# Fitting an antibody to a response regulator receiver domain

The surface this antibody covers is made largely of loops, flanked by helices, with acidic side chains lying beside exposed hydrophobic ones. It belongs to a response regulator receiver domain-containing protein from Bacteroidota.

Target sequence: MKRILIIEDDLLISSLVQFRLKKDGYETIVVKDGNEGIKAIDEENPDLIITDVMMPFRSGIEIIHHARQHKPDVPIIVLSSLGEEEEVVLEAFNLGVSDFIPKPFNPNELAIRVKRALR

Starting antibody Fv: VH: EVQLVQSGAEVKKPGSSVKVSCKASGYTFNRYVMSWVRQAPGQGLEWMGEIVTIYDTTYYAQKFQGRVTITADESTSTAYMELSSLRSEDTAVYYCARTVYKPRLMSYWGQGTLVTVSS VL: NFMLTQPHSVSESPGKTVTISCTRSSGSIGDYAVQWYQQRPGSAPTTVIYRNSNRPSGVPDRFSGSIDSSSNSASLTISGLKTEDEADYYCQSVDSSHIAVVFGGGTKLTVL

The two are predicted to dock like this:
């Protein structure tokens, strides 16, 4: 069973993601801020990370940096907003994230992208 | 170019309902939230609620819960706000606003619809 | 849930700098993005600052935004004040769910 860490402070988004991925048989862990995100990357041993870039305490870029340093082979999918700053997007790409999914998103498309990233 | 074109001004009697339309063009309708904000004469902006169009999910300000209904028709790219049990204090300009999901930035506004409630 | 408190009015002379405050009553100002809107009489609002400090294309660089965690407030600063800046200004943020929108009460800027 693959374990997916969801780092997202929006309850609608995190619930949609969790519900959709549980239907595919994934184990899901949801955390609501960047500090808990850092802790979960270290402690929960996820197979895939889904993270927002705009979060309390630590930015999504800081989360990606931490994951690349400590869990370099774990794929990362970023949930972005339309109008994200170009430099934030470029930095995430330079850190090797697997995909960007703009909010709001189709949950079925998210599930396809998660399956692809886990291959 | 992004445009939000609202239905025309209305004069209503107390106790009736009004339904304001907002025709969107120039963008992918279901990739944004549609918000409704009103402004009574000489007063500030007041958020009424929103629809997250792709999820067909509505959120209402507590003050309007039970009196407001927000809907959308994706096939015509049109949002609607219906306010029931009208009172004189509901006299206001009603705006629709295309809203970026996070951080709820109201990036484009309709021209406004004056609703006057009088006997 | 929470309030955004703005001064009712501010005034200043052309060429000077004005700052409009927006104080959040609960939750940390830095956790919830602040937008600033300008509204001229008879018109719909337009965005002058989003996400605390970002300026949309077409907004003059004399408009700036900042936040201050010690006072739990956001500020809109307009330098080199011009008569066309005379308008109402609203701050806007969201509650802890990141969904429910709250506007400040609005600030009438008069350019003397």
């Amino acid at each position: 069973m693959k374990r997916i860490l969801i780092i997202e402070d929006d309850l609608l988004i995190s619930s949609l993601v969790q519900f959709r991925l549980k239907k595919d048989g994934y184990e899901t862990i949801v955390v609501k801020d960047g500090n808990e995100g850092i802790k979960a990357i270290d402690e929960e041993n996820p197979d895939l990370i889904i993270t927002d870039v705009m979060m309390p305490f630590r930015s999504g870029i800081e989360i990606i940096h931490h994951a690349r340093q400590h869990k370099p082979d774990v794929p990362i999918i970023v949930l972005s907003s339309l109008g994200e700053e170009e430099e934030v997007v470029l930095e995430a790409f330079n850190l090797g994230v697997s995909d960007f999914i703009p909010k709001p998103f189709n949950p079925n498309e998210l599930a396809i992208r998660v399956k692809r990233a886990l291959r | 170019e992004v445009q939000l074109v609202q239905s025309g001004a209305e004069v209503k009697k107390p106790g009736s309902s009004v339904k304001v339309s907002c025709k969107a063009s120039g963008y992918t309708f279901n990739r944004y939230v549609m918000s409704w904000v009103r402004q009574a004469p000489g007063q500030g902006l007041e958020w009424m609620g929103e629809i997250v169009t792709i999820y067909d999910t509505t959120y209402y300000a507590q003050k309007f819960q039970g009196r407001v209904t927000i809907t959308a028709d994706e096939s015509t790219s049109t949002a609607y706000m219906e306010l029931s049990s009208l009172r004189s204090e509901d006299t206001a300009v009603y705006y629709c606003a295309r809203t970026v999901y996070k951080p709820r930035l109201m990036s484009y506004w309709g021209q406004g619809t004056l609703v006057t409630v009088s006997s | 849930n929470f309030m955004l408190t703005q001064p009712h009015s501010v005034s200043e002379s052309p060429g000077k700098t004005v700052t409009i405050s927006c104080t959040r009553s609960s939750g940390s100002i830095g956790d919830y993005a602040v937008q600033w809107y300008q509204q001229r009489p008879g018109s719909a609002p337009t965005t002058v600052i989003y996400r605390n400090s970002n300026r949309p294309s077409g907004v003059p660089d004399r408009f700036s935004g900042s936040i201050d965690s010690s006072s739990n407030s956001a500020s809109l600063t307009i330098s080199g004040l011009k008569t066309e800046d005379e308008a109402d200004y609203y701050c806007q943020s969201v509650d802890s769910s990141h969904i429910a929108v709250v506007f400040g009460g609005g600030t009438k800027l008069t350019v003397l």

On the target, Leu12, Ile13, Leu16, Pro104 and Phe105 form a hydrophobic patch, while Asp9, Asp10, Asp52, Glu84 and Glu85 supply negative charge. Antibody residues are marked heavy or light and numbered sequentially along each chain.

Every structure and outcome here is a computed view of the interface, not a laboratory measurement. Each mutant is built from and compared with the working design, the best one so far.

## Light R51Y/N54P/H98F

Is predicted binding enhanced by light R51Y/N54P/H98F? No, it is diminished.

In the starting design, light Arg51 rests against target Met54 and forms a salt bridge with target Glu84. Light Asn54 grazes target Glu85, and light His98 lies against target Asp9. The mutant cannot be placed reliably, so its contacts are unknown. Removing a positive charge beside an acidic loop may hurt, but any of the three replacements could be responsible.

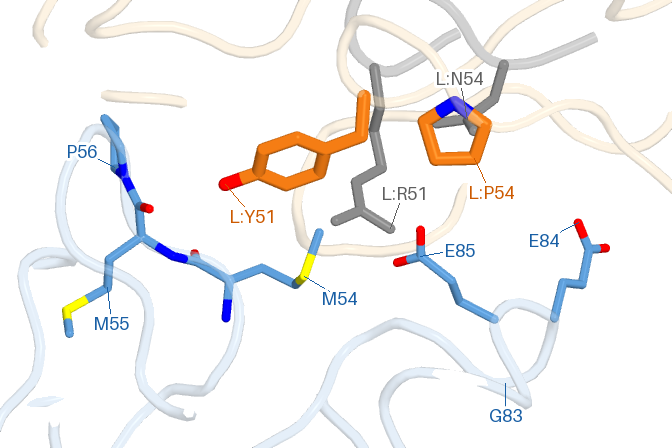
Light R51Y/N54P near target Met54, Glu84 and Glu85, with old side chains in gray, new ones in orange and target residues in blue. Here and below, any dashes link polar atoms that lie close in one sampled model; only those that persist from model to model count as bonds in the text.

## Heavy Y59H/Y101R

Which is expected to bind more tightly, heavy Y59H/Y101R or the working design? The working design, by far.

Heavy Tyr59 leans on target Leu12. Heavy Tyr101, in CDR-H3, hydrogen-bonds to target Asp10 and nestles among target Leu12, Ile13, Lys103 and Pro104. Arginine might pair with an aspartate, but probably fits this partly hydrophobic site poorly. No dependable pose emerges to test that idea.

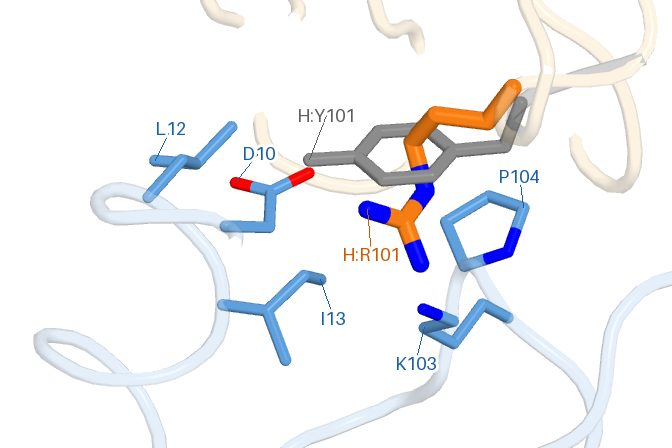
Heavy Y101R, overlaid on the earlier design's pose, among target Asp10, Ile13, Lys103 and Pro104.

## Heavy Y59L and light Y50W/R51G

What consequence does heavy Y59L with light Y50W/R51G have? Modelled binding becomes much weaker.

Glycine removes the light Arg51 side chain that reaches target Met54 and Glu84. Tryptophan enlarges light Tyr50, a framework residue skimming target Gly83, and leucine replaces the heavy Tyr59 ring beside target Leu12. The mutant's position is uncertain, and these effects cannot be separated.

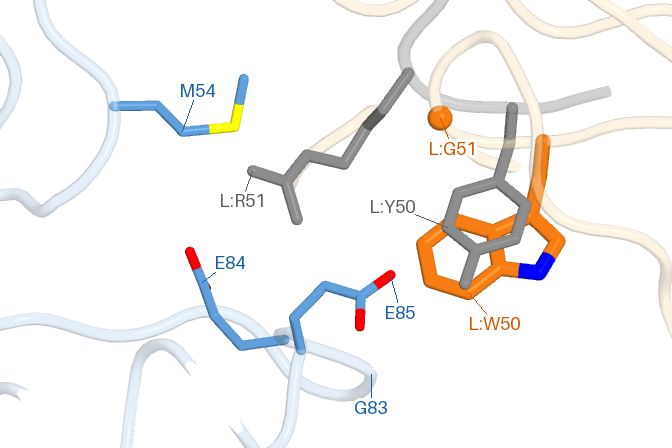
Light Y50W/R51G beside target Met54, Gly83, Glu84 and Glu85.

## Heavy Y32G/Y101F

Would you estimate that heavy Y32G/Y101F strengthens, weakens or preserves binding? It weakens it greatly, by this prediction.

Heavy Tyr32, in CDR-H1, covers target Leu82, which glycine has no side chain to do. Phenylalanine keeps the ring of heavy Tyr101 but lacks the hydroxyl for bonding to target Asp10. Either loss could explain why no convincing complex is found.

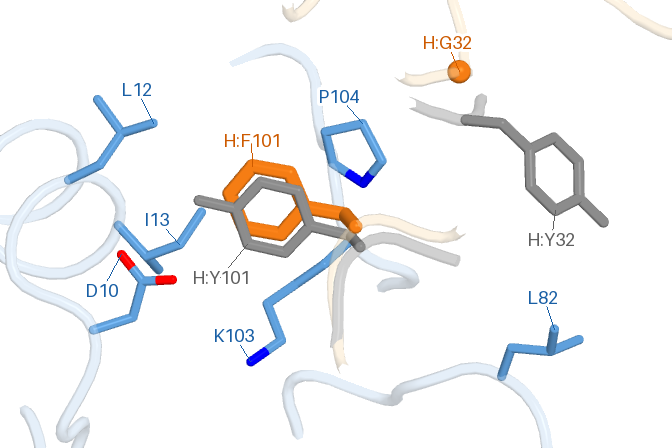
Heavy Y32G/Y101F with target Asp10, Ile13, Leu82 and Pro104.

## Heavy Y55L

Does heavy Y55L enhance computed binding? No, it diminishes it.

Heavy Tyr55, in CDR-H2, spreads across target Leu12, Leu16, Pro104, Phe105 and Pro107, and hydrogen-bonds to the backbone of target Phe105. Leucine reaches only target Leu16 and Pro107, and the bond disappears.

Elsewhere, heavy Val52 meets target Pro104, heavy Ile54 meets target Phe105, and heavy Arg31 gains a salt bridge to target Glu109, while light Arg51 loses its bridge to target Glu84. Hydrophobic character alone seems insufficient here: the patch appears to prefer a broad ring with a polar tip.

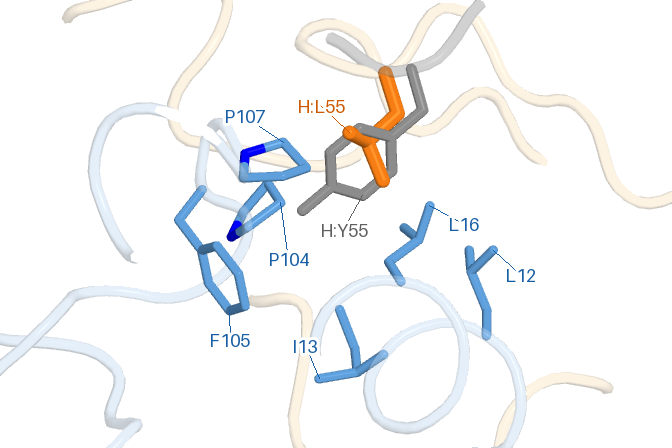
Heavy Y55L against target Leu12, Leu16, Pro104, Phe105 and Pro107.

## Heavy Y32N/V52N/I54E

Compare heavy Y32N/V52N/I54E with the working design: which is predicted to bind more tightly? The working design, by a wide margin.

Heavy Tyr32 contacts target Leu82, heavy Ile54 sits against target Pro104 and Asn106, and heavy Val52 has no consistent partner. The mutant yields no trustworthy pose. Polar or charged replacements plausibly suit leucine and proline surfaces badly, since they must shed water for little return.

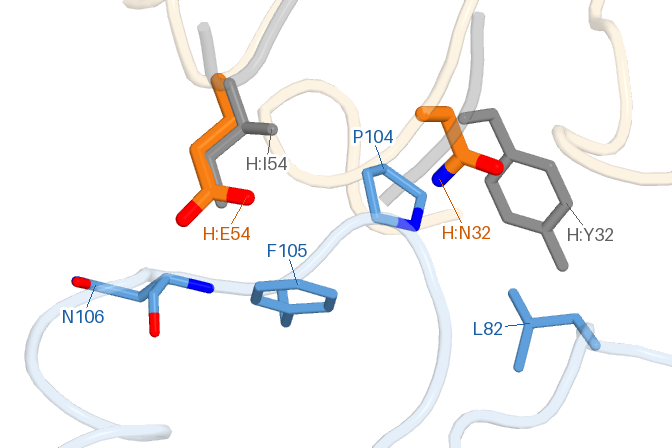
Heavy Y32N/I54E, overlaid on the earlier design's pose, near target Leu82, Pro104 and Asn106.

## Light D31A/H98R

What does light D31A/H98R do to binding? Predicted binding becomes stronger, and this mutant becomes the working design.

Before the change, light Asp31 brushes target Pro56 and Phe57, and light His98 contacts target Asp9. Neither new side chain holds a steady contact. Heavy Arg31 gains a salt bridge to target Glu109, though it also does so in the unsuccessful heavy Y55L. Both replacements make the antibody more positive, which may suit this acidic surface.

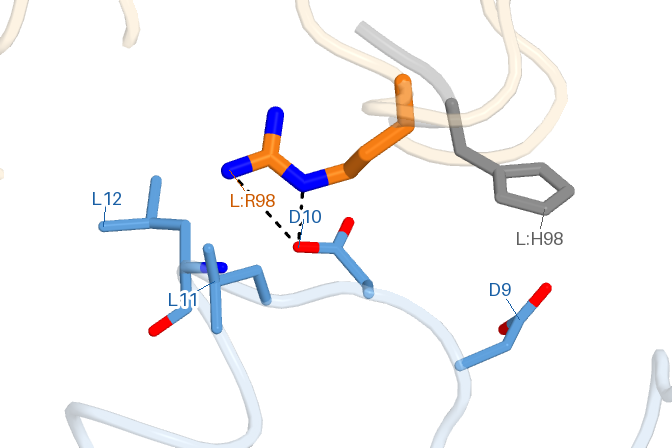
Light H98R near target Asp9, Asp10, Leu11 and Leu12.

## Heavy Y55F and light Y50R/R98T

What is your best estimate for heavy Y55F with light Y50R/R98T: stronger, weaker or unchanged binding? Much weaker, as computed.

Phenylalanine cannot make heavy Tyr55's hydrogen bond to the target Phe105 backbone. Light Tyr50 only grazes target Glu85, and light Arg98 has no regular partner. The hydroxyl is therefore a reasonable suspect, but three changes and an unresolved pose leave the case open.

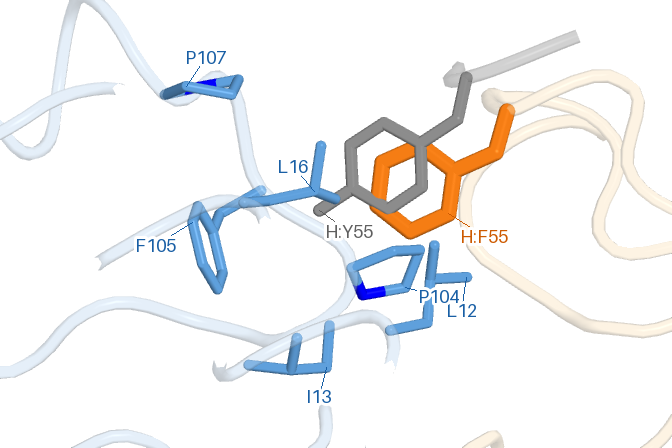
Heavy Y55F beside target Leu12, Leu16, Pro104 and Phe105.

## Heavy N30F/Y55H/Y101V

Is modelled binding enhanced by heavy N30F/Y55H/Y101V? No, it is sharply diminished.

Heavy Asn30 hardly reaches target Pro104, but both tyrosines combine extensive packing with a hydrogen bond. Histidine is shorter and more polar than tyrosine, and valine has neither ring nor hydroxyl. Two anchors are probably disturbed at once, although the new contacts cannot be determined.

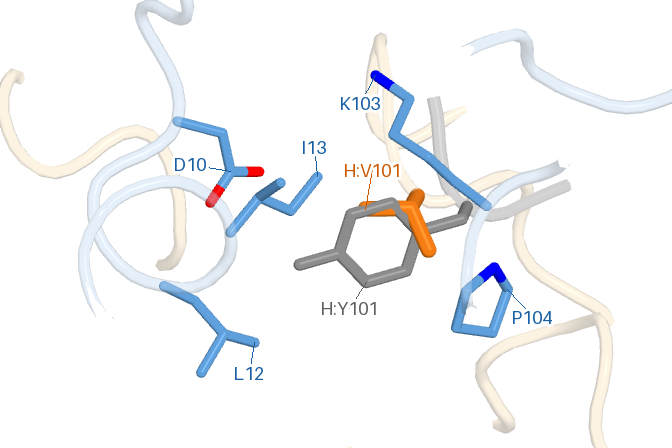
Heavy Y101V among target Asp10, Leu12, Ile13, Lys103 and Pro104.

## Heavy Y101V

Which should bind more tightly, heavy Y101V alone or the working design? The prediction strongly favors the working design.

This single replacement is enough to leave the antibody without a reliable pose. Valine is presumably too short to span target Ile13, Lys103 and Pro104, and its side chain cannot hydrogen-bond to target Asp10. The arginine and phenylalanine mutants also fit a need for both ring and hydroxyl, though they carry other changes.

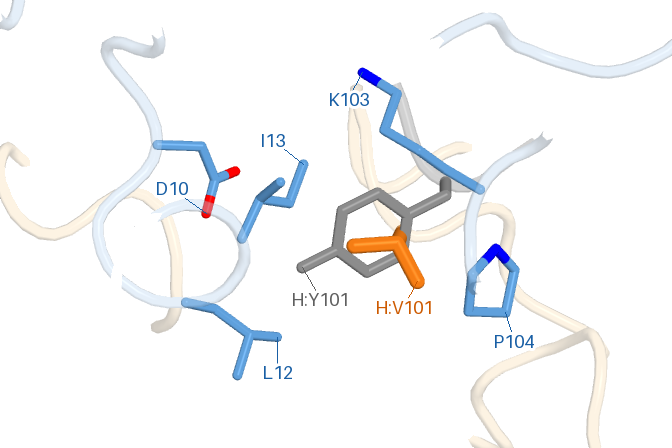
Heavy Y101V with target Asp10, Ile13, Lys103 and Pro104.

## Heavy V100T

What consequence does heavy V100T have? Computed binding becomes stronger, and the replacement is kept.

Heavy Val100, in CDR-H3, lightly touches target Ser81 and Leu82; threonine grazes only the leucine. Meanwhile, heavy Lys102 stops packing against target Lys103, and light Arg51 loses its bridge to target Glu84. Threonine has valine's branched shape with a hydroxyl in place of one methyl, which may suit a loosely packed position, but the contacts do not explain the gain.

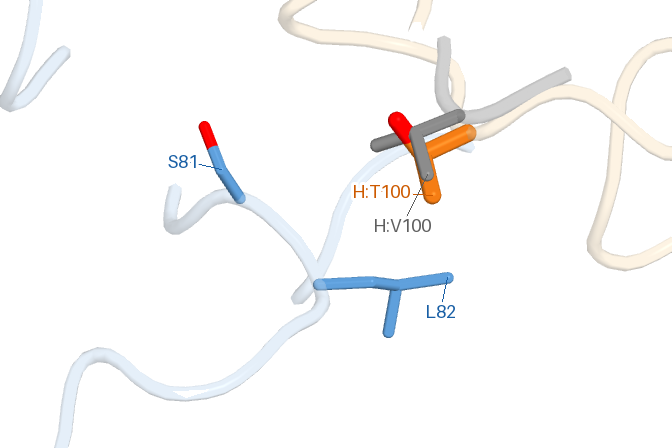
Heavy V100T beside target Ser81 and Leu82.

## Heavy T100V and light A33G

Would you expect heavy T100V with light A33G to strengthen, weaken or preserve binding? It weakens it, by this prediction.

Restoring valine exchanges a faint contact with target Leu82 for faint ones with target Ser81 and Glu84. Light residue 33 skims target Met54 as either alanine or glycine. Undoing the favorable threonine is the simplest explanation, and heavy Thr100 stays.

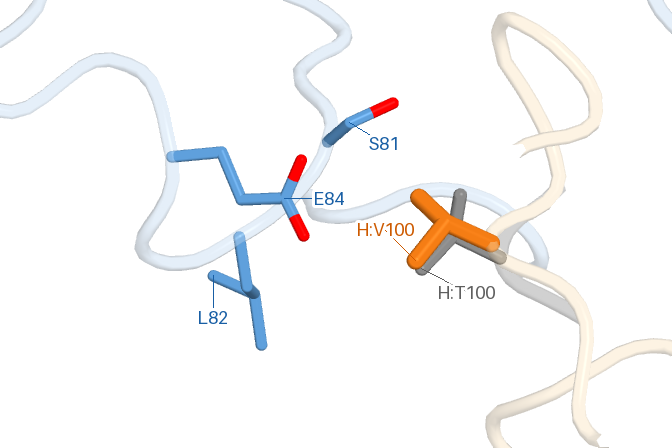
Heavy T100V near target Ser81, Leu82 and Glu84.

## Heavy T53I/L105Y and light A33G

Is predicted binding enhanced by heavy T53I/L105Y with light A33G? Yes, and all three replacements join the working design.

Neither heavy position contacts the target consistently before or after, and light Gly33 gives up alanine's slight touch on target Met54. Direct contacts offer no explanation. The shape of the binding loops may change, but no single replacement can take the credit.

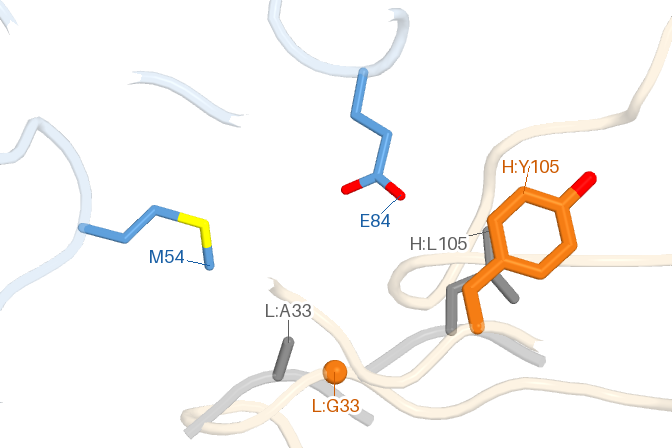
Heavy L105Y and light A33G with target Met54 and Glu84.

## Heavy I54L/Y55F

Compare heavy I54L/Y55F with the working design: which is modelled to bind more tightly? The working design, by a long way.

Both replacements look conservative, yet the mutant has no dependable placement. Leucine shifts the branch point of heavy Ile54, which fits against target Pro104 and Asn106. Phenylalanine again removes the hydroxyl that reaches the target Phe105 backbone. Every mutant lacking heavy Tyr55 fares worse, which suggests that this bond matters, although heavy Y55F is never tested alone.

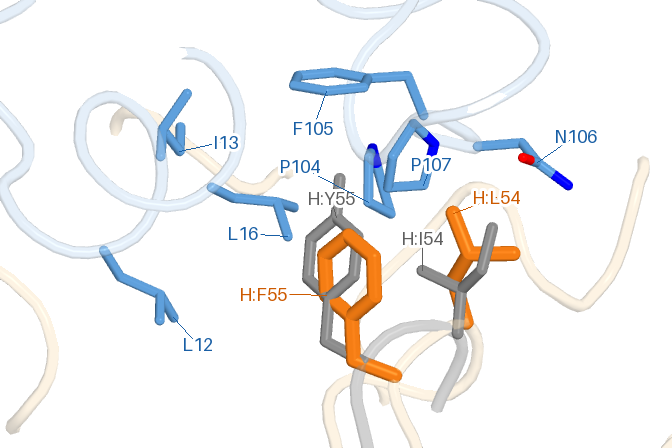
Heavy I54L/Y55F against target Leu16, Pro104, Phe105 and Asn106.

## What this target wants

The best design overall carries heavy T53I/V100T/L105Y and light D31A/A33G/H98R. It is predicted to bind far better than the start, with moderate confidence in its modelled interface.

Final sequence: VH: EVQLVQSGAEVKKPGSSVKVSCKASGYTFNRYVMSWVRQAPGQGLEWMGEIVIIYDTTYYAQKFQGRVTITADESTSTAYMELSSLRSEDTAVYYCARTTYKPRYMSYWGQGTLVTVSS VL: NFMLTQPHSVSESPGKTVTISCTRSSGSIGAYGVQWYQQRPGSAPTTVIYRNSNRPSGVPDRFSGSIDSSSNSASLTISGLKTEDEADYYCQSVDSSRIAVVFGGGTKLTVL

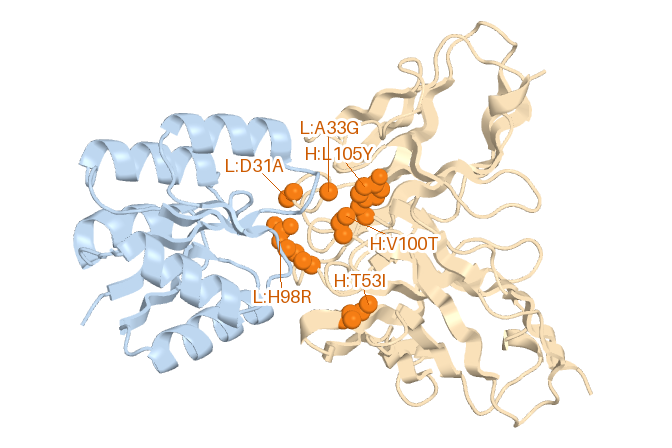
The whole final complex, with the target in pale blue, the antibody in pale orange and side chains that differ from the start as orange spheres.

The predictions favor tyrosines at heavy 55 and 101, each packing against the hydrophobic patch while making a hydrogen bond, to the target Phe105 backbone and to target Asp10 respectively. Heavy Ile54 and Tyr32 add nonpolar cover over target Pro104 and Leu82.

Around this core, the favored design meets acids with positive side chains. Heavy Lys102, never replaced, bridges target Asp9 and Asp52 despite the nearby like charge of target Lys103. In the final model, heavy Arg31 pairs with target Glu109, light Arg51 with target Glu85, and light Arg98 with target Asp9.

The predictions argue against replacing either central tyrosine and, less directly, against removing light Arg51 or making the hydrophobic contacts polar. They favor keeping that core and adjusting positions with little direct contact, as threonine does at heavy 100.